# A nanobody against a Chitinophaga DUF306 protein

An isoleucine stands out from one strand of the target, a DUF306 domain-containing protein from Chitinophaga, and the starting nanobody surrounds it with hydrophobic side chains. The binder's CDR3 runs across the neighbouring strands, while CDR2 meets a loop. All structures and binding effects here are computed predictions, not experimental measurements.

Target sequence: MKRMFVMGCLLAAVSTWTACSHSKSATGATSNATSENPSLLYDKDWRLVSMQGELVDTAGMHRIPAIRFGKSDHRVSGNGGCNGMGGTFTVTGDKLHFSPLISTKMACPNLDVENKYFKLLDQATRFEVSEGRLELFNDSGSILLFANP

Starting nanobody: QVQLVESGGGVVQPGRSLRLSCAASGSIDSISVIGWYRQAPGKQRELVASINIADGSTNYADSVKGRFTISRDNSKNTMYLQMNSLKPEDTAVYYCYAASFYEDDDFAGDFDLYWGQGTQVTVSS

Co-folded model of the target and the binder:
């Protein structure tokens, strides 16, 4: 019997299971799409829906966490449920960059949500927007999902 | 408008102390938070310390806790940063800042942000 058929999987070995390693970090190829109209980003109150795929429970929060992007002044403003935050942003295509964001740091119930939200905001590098939906991404994937009812 | 003027920076040896001052003037009644950021060469600005005006609570970066103390003198509209046990890693331009945060009906709110011109602190032997 030729050992080639043991490797008939391969040559055996060679060919197919190295496929695992070429399944790649082709992250460049996975830019999500198409914001159908990037101008939908601006001058709207985007309410936080989920962080890293987990729905945010806003019961008992003082405010619903939210963010707004000012078109004319390039200012970003918002809150994390208790503390306000603000800074500036730039947009180029689907790329998004924040200045260091300033916030108040008062003690409030459920600060764990706010702290995670502000931390994820600082990581944002891209966005995707459609009617009523905004998604922010870091280099690893989706981090924040917002709605505008 | 709010104007912020820092003073008190300088060159000191490791283990020594400095006191920074920030004098505020103008439309200061709406300020929600005041404090200090610093920027070392080649790095982004980072928070050092802040005071929430409404409740007087303070916040510090982990790297300065126990060494730095922020305080206010309301009669002079002046904030201070006492920096003890200074380390070479504390070398930076120190910026006083002030911010107002406004709630509004549409959830996100709005803000105003003011910066001083910065004062250099250098810690070297």
């Amino acid at each position: 019997m030729k050992r080639m058929f043991v490797m008939g999987c391969l040559l055996a070995a060679v060919s197919t299971w190295t496929a695992c390693s070429h399944s790649k970090s082709a992250t460049g190829a996975t830019s999500n799409a198409t914001s159908e109209n990037p101008s939908l980003l601006y001058d709207k109150d985007w309410r936080l829906v989920s962080m890293q795929g987990e729905l945010v429970d806003t019961a008992g929060m003082h405010r619903i966490p939210a963010i707004r992007f000012g078109k004319s002044d390039h200012r970003v403003s918002g809150n994390g449920g208790c503390n306000g935050m603000g800074g500036t942003f730039t947009v180029t295509g689907d790329k998004l960059h924040f200045s260091p964001l300033i916030s108040t740091k008062m003690a409030c119930p459920n600060l764990d949500v706010e702290n995670k939200y502000f931390k994820l905001l600082d990581q944002a590098t891209r966005f995707e927007v459609s009617e009523g939906r905004l998604e922010l991404f870091n280099d690893s994937g989706s981090i924040l999902l917002f709605a505008n009812p | 408008q709010v104007q912020l003027v820092e003073s008190g920076g300088g060159v000191v040896q490791p283990g020594r102390s400095l006191r920074l001052s920030c004098a505020a003037s103008g439309s200061i009644d709406s300020i929600s938070v005041i404090g200090w950021y610093r920027q070392a060469p080649g790095k982004q600005r980072e928070l050092v310390a802040s005071i929430n005006i409404a409740d007087g609570s303070t916040n510090y970066a982990d790297s300065v806790k126990g060494r730095f103390t922020i305080s206010r003198d309301n009669s002079k509209n002046t904030m201070y940063l006492q920096m003890n046990s200074l380390k070479p890693e504390d070398t930076a331009v120190y910026y006083c800042y002030a911010a107002s945060f406004y709630e509004d009906d549409d959830f996100a709110g709005d803000f105003d942000l003011y910066w001083g011109q910065g004062t250099q602190v250098t810690v070297s032997s």

Residues are numbered sequentially along each chain, without an antibody numbering scheme. Each step makes replacements in the incumbent, the best design so far.

## CDR2 and the strand face

Is the binder likely to gain or lose affinity with Ala54→Gly in CDR2?

It is predicted to lose affinity, so the starting design stays. Neither residue keeps a steady contact with the target, and the contacts do not explain the loss. Glycine may make the loop too flexible.

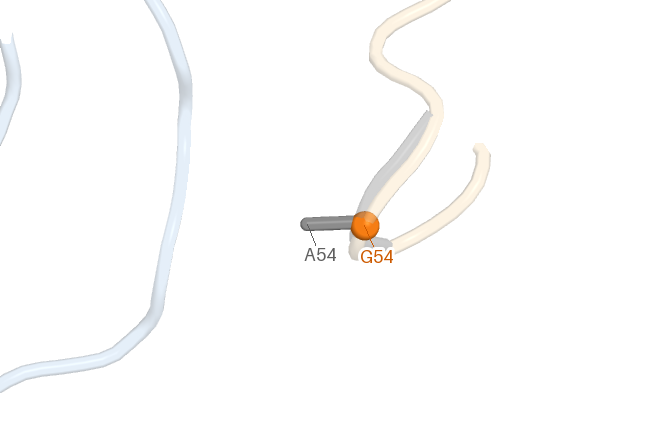
Ala54→Gly is shown with the old binder laid onto the new pose, the old side chain gray and the new orange; target residues, blue in other close-ups, are too distant to draw. In every panel, a dashed line is a polar contact in that particular model; the discussion ignores those that don't recur across predictions.

Does Phe111→Leu in CDR3 help, hurt or make no difference?

It hurts predicted binding badly and is dropped. Phe111 lies against the target's Arg75, Ser77, Gly86 and Gly87, with a backbone hydrogen bond to Arg75, whereas the variant cannot be placed reliably. Glycines leave a strand's surface open and flat, which probably suits a ring better than a branched side chain.

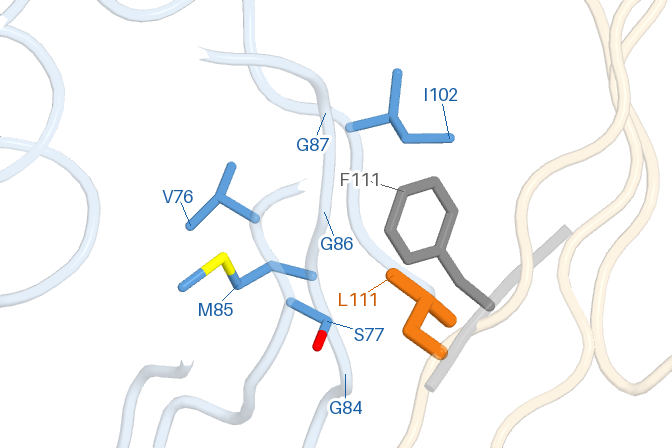
Phe111→Leu is shown with target Ser77, Gly86, Gly87 and Ile102.

Is Ser57→Asn in CDR2, with Leu113→Val in CDR3, a gain, a loss or neutral?

It is a predicted gain, and both replacements enter the incumbent. Ser57 has no steady partner, but the longer asparagine hydrogen-bonds to the backbone of target Lys105. Valine keeps leucine's contact with target Ile102. The new bond is a plausible cause, although neither replacement is tested alone.

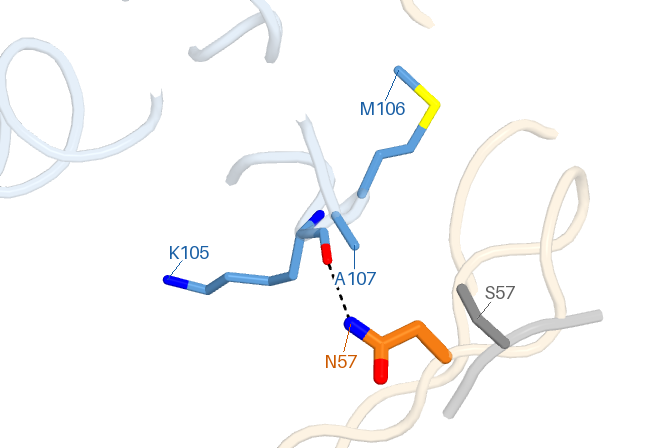
Ser57→Asn is shown beside target Lys105, Met106 and Ala107.

## CDR1 and the charged patches

Is Ser32→Phe in CDR1 likely to raise or lower affinity?

Computed affinity falls sharply, and serine stays. Ser32 only grazes target Thr104, and with phenylalanine no dependable complex emerges. A bulky ring may not fit at this edge.

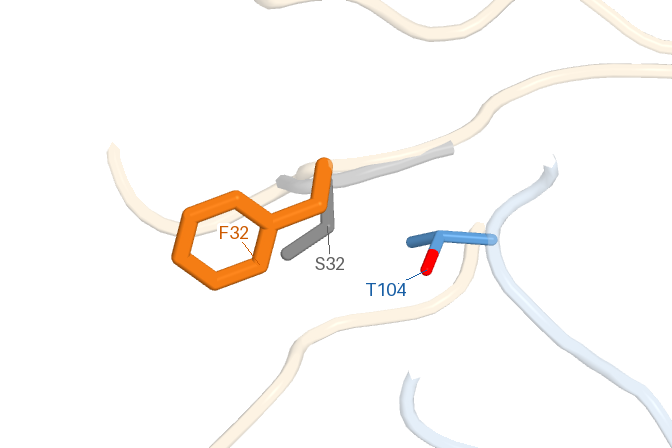
Ser32→Phe is shown near target Thr104, with the variant laid onto the earlier design's pose.

Do Asp106→His and Phe107→Leu in CDR3 help or hurt?

They are predicted to help, and both are carried forward. Asp106 sits near the like charge of target Asp45, while histidine touches and hydrogen-bonds to target Arg68. Leu107 keeps the backbone hydrogen bonds to the target's Asp45, Arg63 and Asn79, still rests against Asp45 and Arg47, and adds Ala66. Reduced repulsion, a closer fit or both could account for the gain.

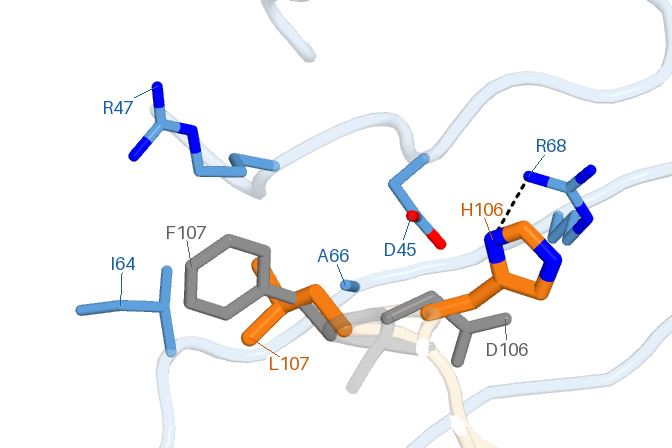
Asp106→His and Phe107→Leu are shown with target Asp45, Arg47, Ala66 and Arg68.

Does Asp110→Tyr in CDR3 count as a gain, a loss or neither?

It is a large predicted loss and is rejected. Aspartate forms a salt bridge with target Arg75, while uncharged tyrosine merely brushes target Ser77. Other CDR3 contacts shift, with binder Phe101 leaving the target's Met85, Ile102 and Ser103 and reaching Asn79. The salt bridge may help position the whole loop.

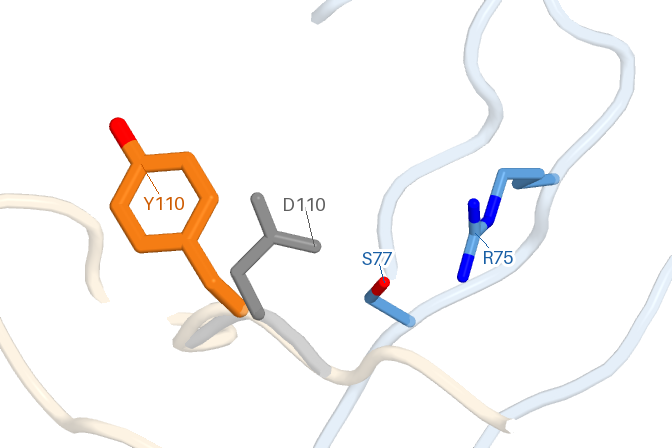
Asp110→Tyr is shown with target Arg75 and Ser77.

Which way is affinity likely to move with Asp112→Thr and Val113→Asp in CDR3?

It is predicted to drop steeply, so the incumbent stands. Threonine gives up a faint contact with target Arg75. Asp113 forms a salt bridge with that arginine but loses valine's contact with target Ile102, and some CDR2 contacts with target Lys105 disappear. The new charge pair apparently cannot repay these losses.

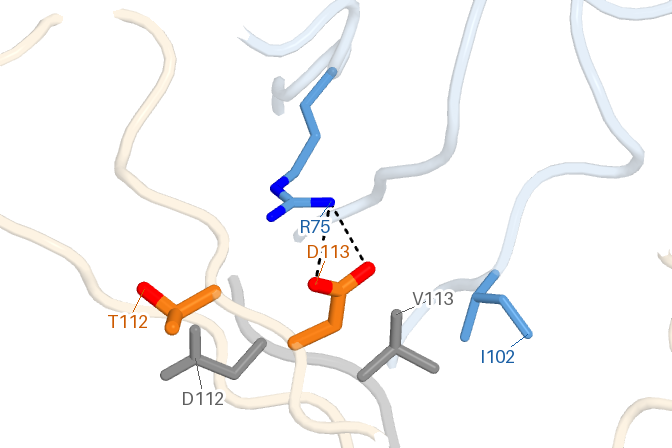
Asp112→Thr and Val113→Asp are shown with target Arg75 and Ile102.

Are Gly109→Ala and Asp110→Ser in CDR3 helpful, harmful or neutral?

They are very harmful in the prediction, and neither is kept. The incumbent's Gly109 makes a backbone hydrogen bond to target Ser77, next to the Asp110 salt bridge, but the variant has no trustworthy pose. An added methyl may crowd this close approach, and serine lacks the charge to pair with arginine.

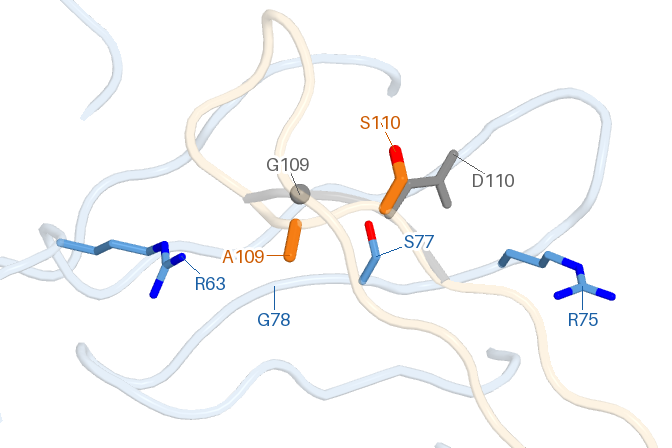
Gly109→Ala and Asp110→Ser are shown with target Arg75, Ser77 and Gly78.

Do Asn57→Ser in CDR2 and Asp110→Glu in CDR3 bring a gain or a loss?

They bring a modelled loss and are discarded. Asn57 touches target Lys105 only lightly in this comparison, and serine has no steady contact. Glutamate keeps the negative charge yet loses the bridge to target Arg75, just skimming Ser77. Side-chain length may therefore matter as well as charge, though the reversion at 57 could share the blame.

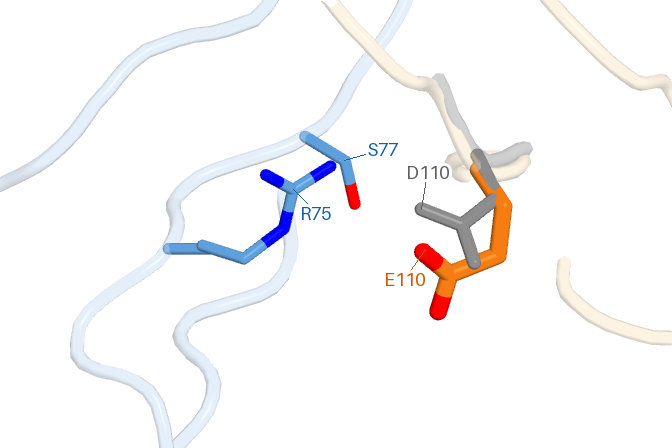
Asp110→Glu is shown with target Arg75 and Ser77.

## CDR3 along the strands

Are Tyr97→Phe and Ala108→Val likely to strengthen or weaken binding?

They are expected to weaken it, leaving the incumbent unchanged. Phenylalanine preserves the contact with target Ile102. Val108 touches more of the target, including Ser77 and Gly78, but loses alanine's backbone hydrogen bond to Asp45, and binder His106 loses its bond to target Arg68. The extra bulk may push the loop out of position.

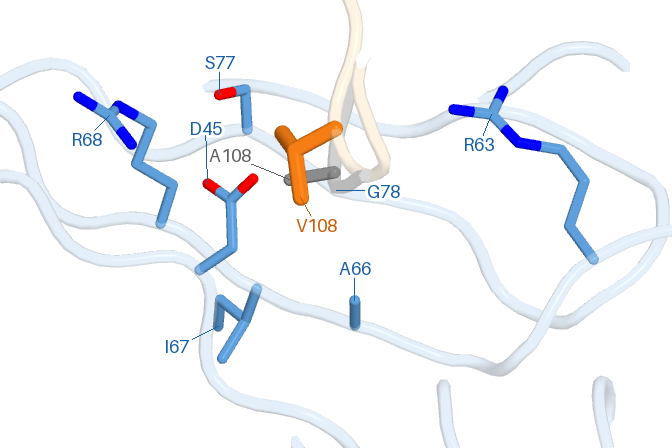
Ala108→Val is shown among target Asp45, Ala66, Ile67, Arg68 and Ser77.

Does Phe101→Ala help or hurt?

It hurts computed binding, so the ring stays. Phe101 covers the target's Gly84, Met85, Ile102, Ser103 and Thr104, while alanine scarcely reaches Thr104. Binder Phe111 shifts toward the vacated surface, and Asp110 loses its bridge to target Arg75. The ring seems both to fill space and to keep its neighbours in place.

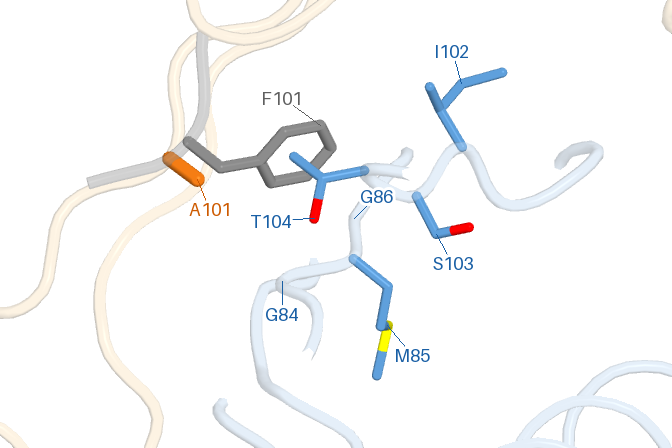
Phe101→Ala is shown with target Gly84, Met85, Ile102 and Thr104.

Is Tyr97→Gly a gain, a loss or neutral?

It is a predicted loss, and tyrosine is retained. Its ring leans on target Ile102, whereas glycine makes no lasting contact. Removing the side chain probably uncovers part of that isoleucine and may loosen the base of CDR3.

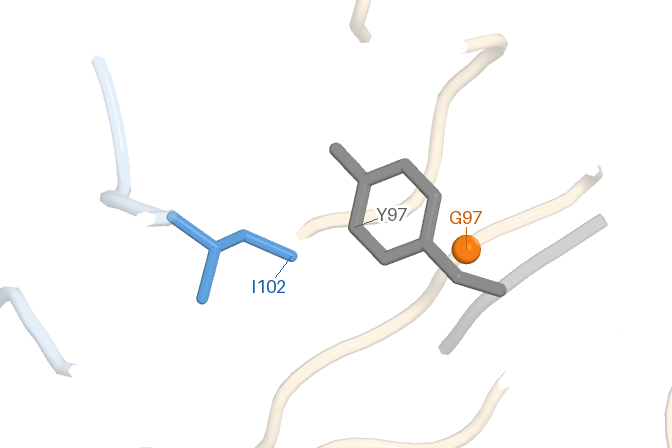
Tyr97→Gly is shown beside target Ile102.

Should affinity rise or fall with Leu107→Gly and Phe111→Leu?

Predicted affinity falls a long way, and both are dropped. Leu107 meets the target's Asp45, Arg47 and Ala66, and Phe111 covers its Gly86 and Gly87; the variant finds no convincing placement. Phe111→Leu already causes a large predicted loss alone, so the glycine's share is unknown.

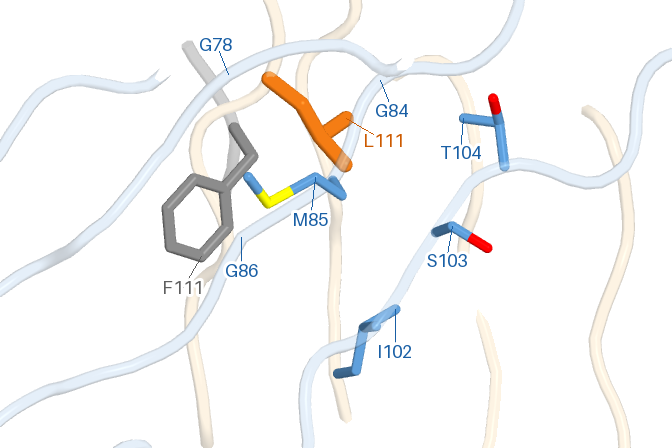
Phe111→Leu is shown with target Gly84, Met85, Gly86 and Ile102.

Would Phe101→Arg with Asp110→Gly help, hurt or change nothing?

The pair hurts greatly in the prediction and is set aside. No reliable pose remains to compare. Arginine puts a charge where a ring meets target Met85 and Ile102, and glycine removes the partner of target Arg75. Either could be responsible.

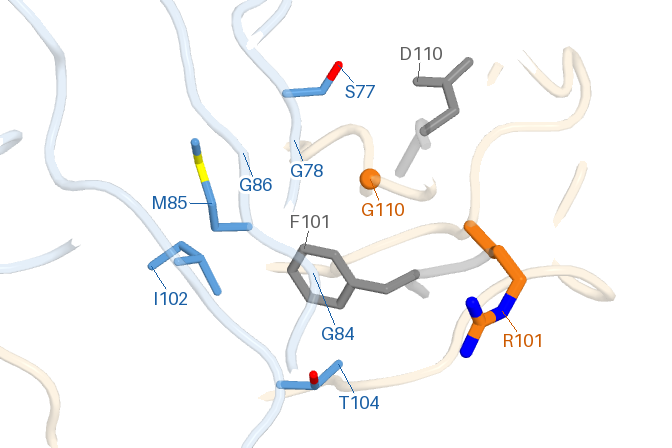
Phe101→Arg and Asp110→Gly are shown with target Ser77, Met85 and Ile102.

Do Phe101→Trp and Gly109→His amount to a gain or a loss?

They amount to a large computed loss, and the incumbent holds. Both add bulk where the binder already lies close, at target Gly84 and Ser77 respectively. Crowding is a reasonable guess, but the variant's placement is too uncertain to confirm it.

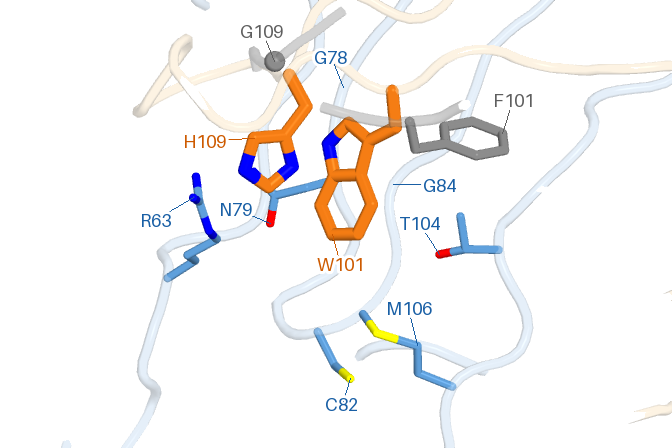
Phe101→Trp and Gly109→His are shown with target Arg63, Gly78, Asn79, Gly84 and Thr104.

## The target's flanking loops

Is Asn52→Ser in CDR2 likely to gain or lose affinity?

It is predicted to gain affinity and joins the incumbent. Serine keeps the hydrogen bond to the backbone of target Lys105 but nestles against Met106 instead of that lysine. Farther away, binder Leu107 picks up target Ile64. The shorter side chain may let the binder settle more closely.

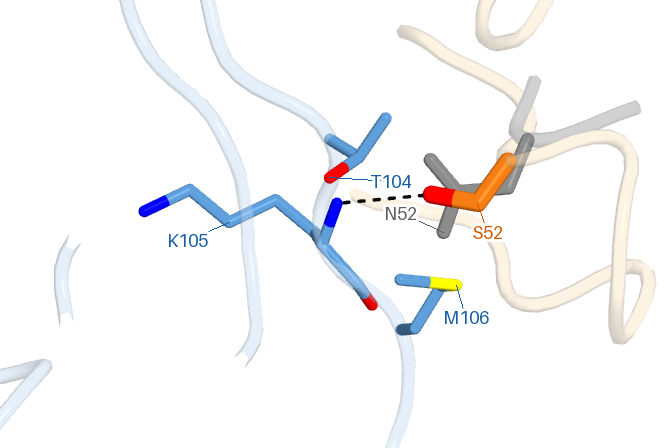
Asn52→Ser is shown with target Thr104, Lys105 and Met106.

Do Ser32→His in CDR1 and Leu107→Trp in CDR3 help or hurt?

They hurt modelled binding, and neither is adopted. Histidine, like serine, hardly meets target Thr104. Tryptophan loses leucine's contact with target Ala66 and its backbone hydrogen bond to Arg63. Phenylalanine at 107 also misses Ala66, suggesting that rings fit less well here, although the histidine may contribute.

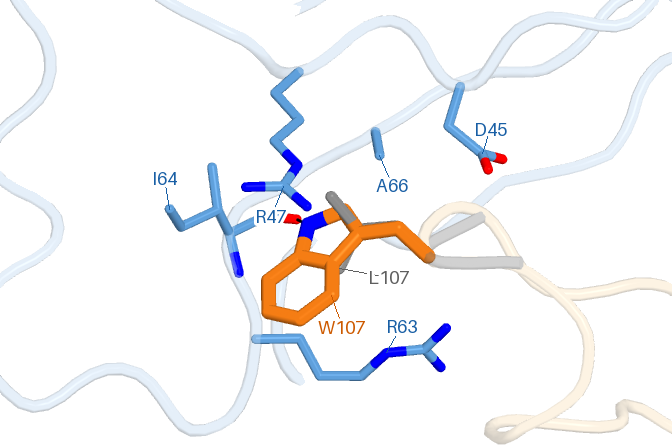
Leu107→Trp is shown with target Asp45, Arg47, Arg63, Ile64 and Ala66.

## The whole interface

The best design carries Asn52→Ser, Ser57→Asn, Asp106→His, Phe107→Leu and Leu113→Val. It is predicted to bind far better than the start, with a confidently modelled interface.

Final nanobody: QVQLVESGGGVVQPGRSLRLSCAASGSIDSISVIGWYRQAPGKQRELVASISIADGNTNYADSVKGRFTISRDNSKNTMYLQMNSLKPEDTAVYYCYAASFYEDDHLAGDFDVYWGQGTQVTVSS

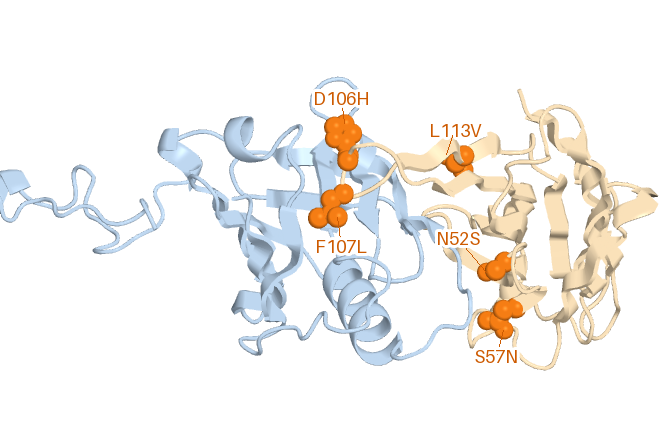
The final complex shows the target in pale blue and the binder in pale orange, with side chains that differ from the start as orange spheres.

The predictions favor a CDR3 that lies close along the strands. Phenylalanines at binder positions 101 and 111 cover the glycine-rich surface, while Tyr37, Tyr97, Val113 and Trp115 join Phe101 around target Ile102. Small residues at 108 and 109 appear to suit the backbone hydrogen bonds, and aspartate at 110 pairs with target Arg75.

At the edges, they favor the binder's His106 and Leu107 together near target Asp45 and Arg68, and Ser52 bonding to the backbone of target Lys105. Binder Asn57 reaches the same backbone, though its benefit is never isolated. They argue against bulk at binder position 32 or 109, shrinking the rings at 97, 101 or 111, replacing Asp110, and trading hydrophobic cover of target Ile102 for a charge.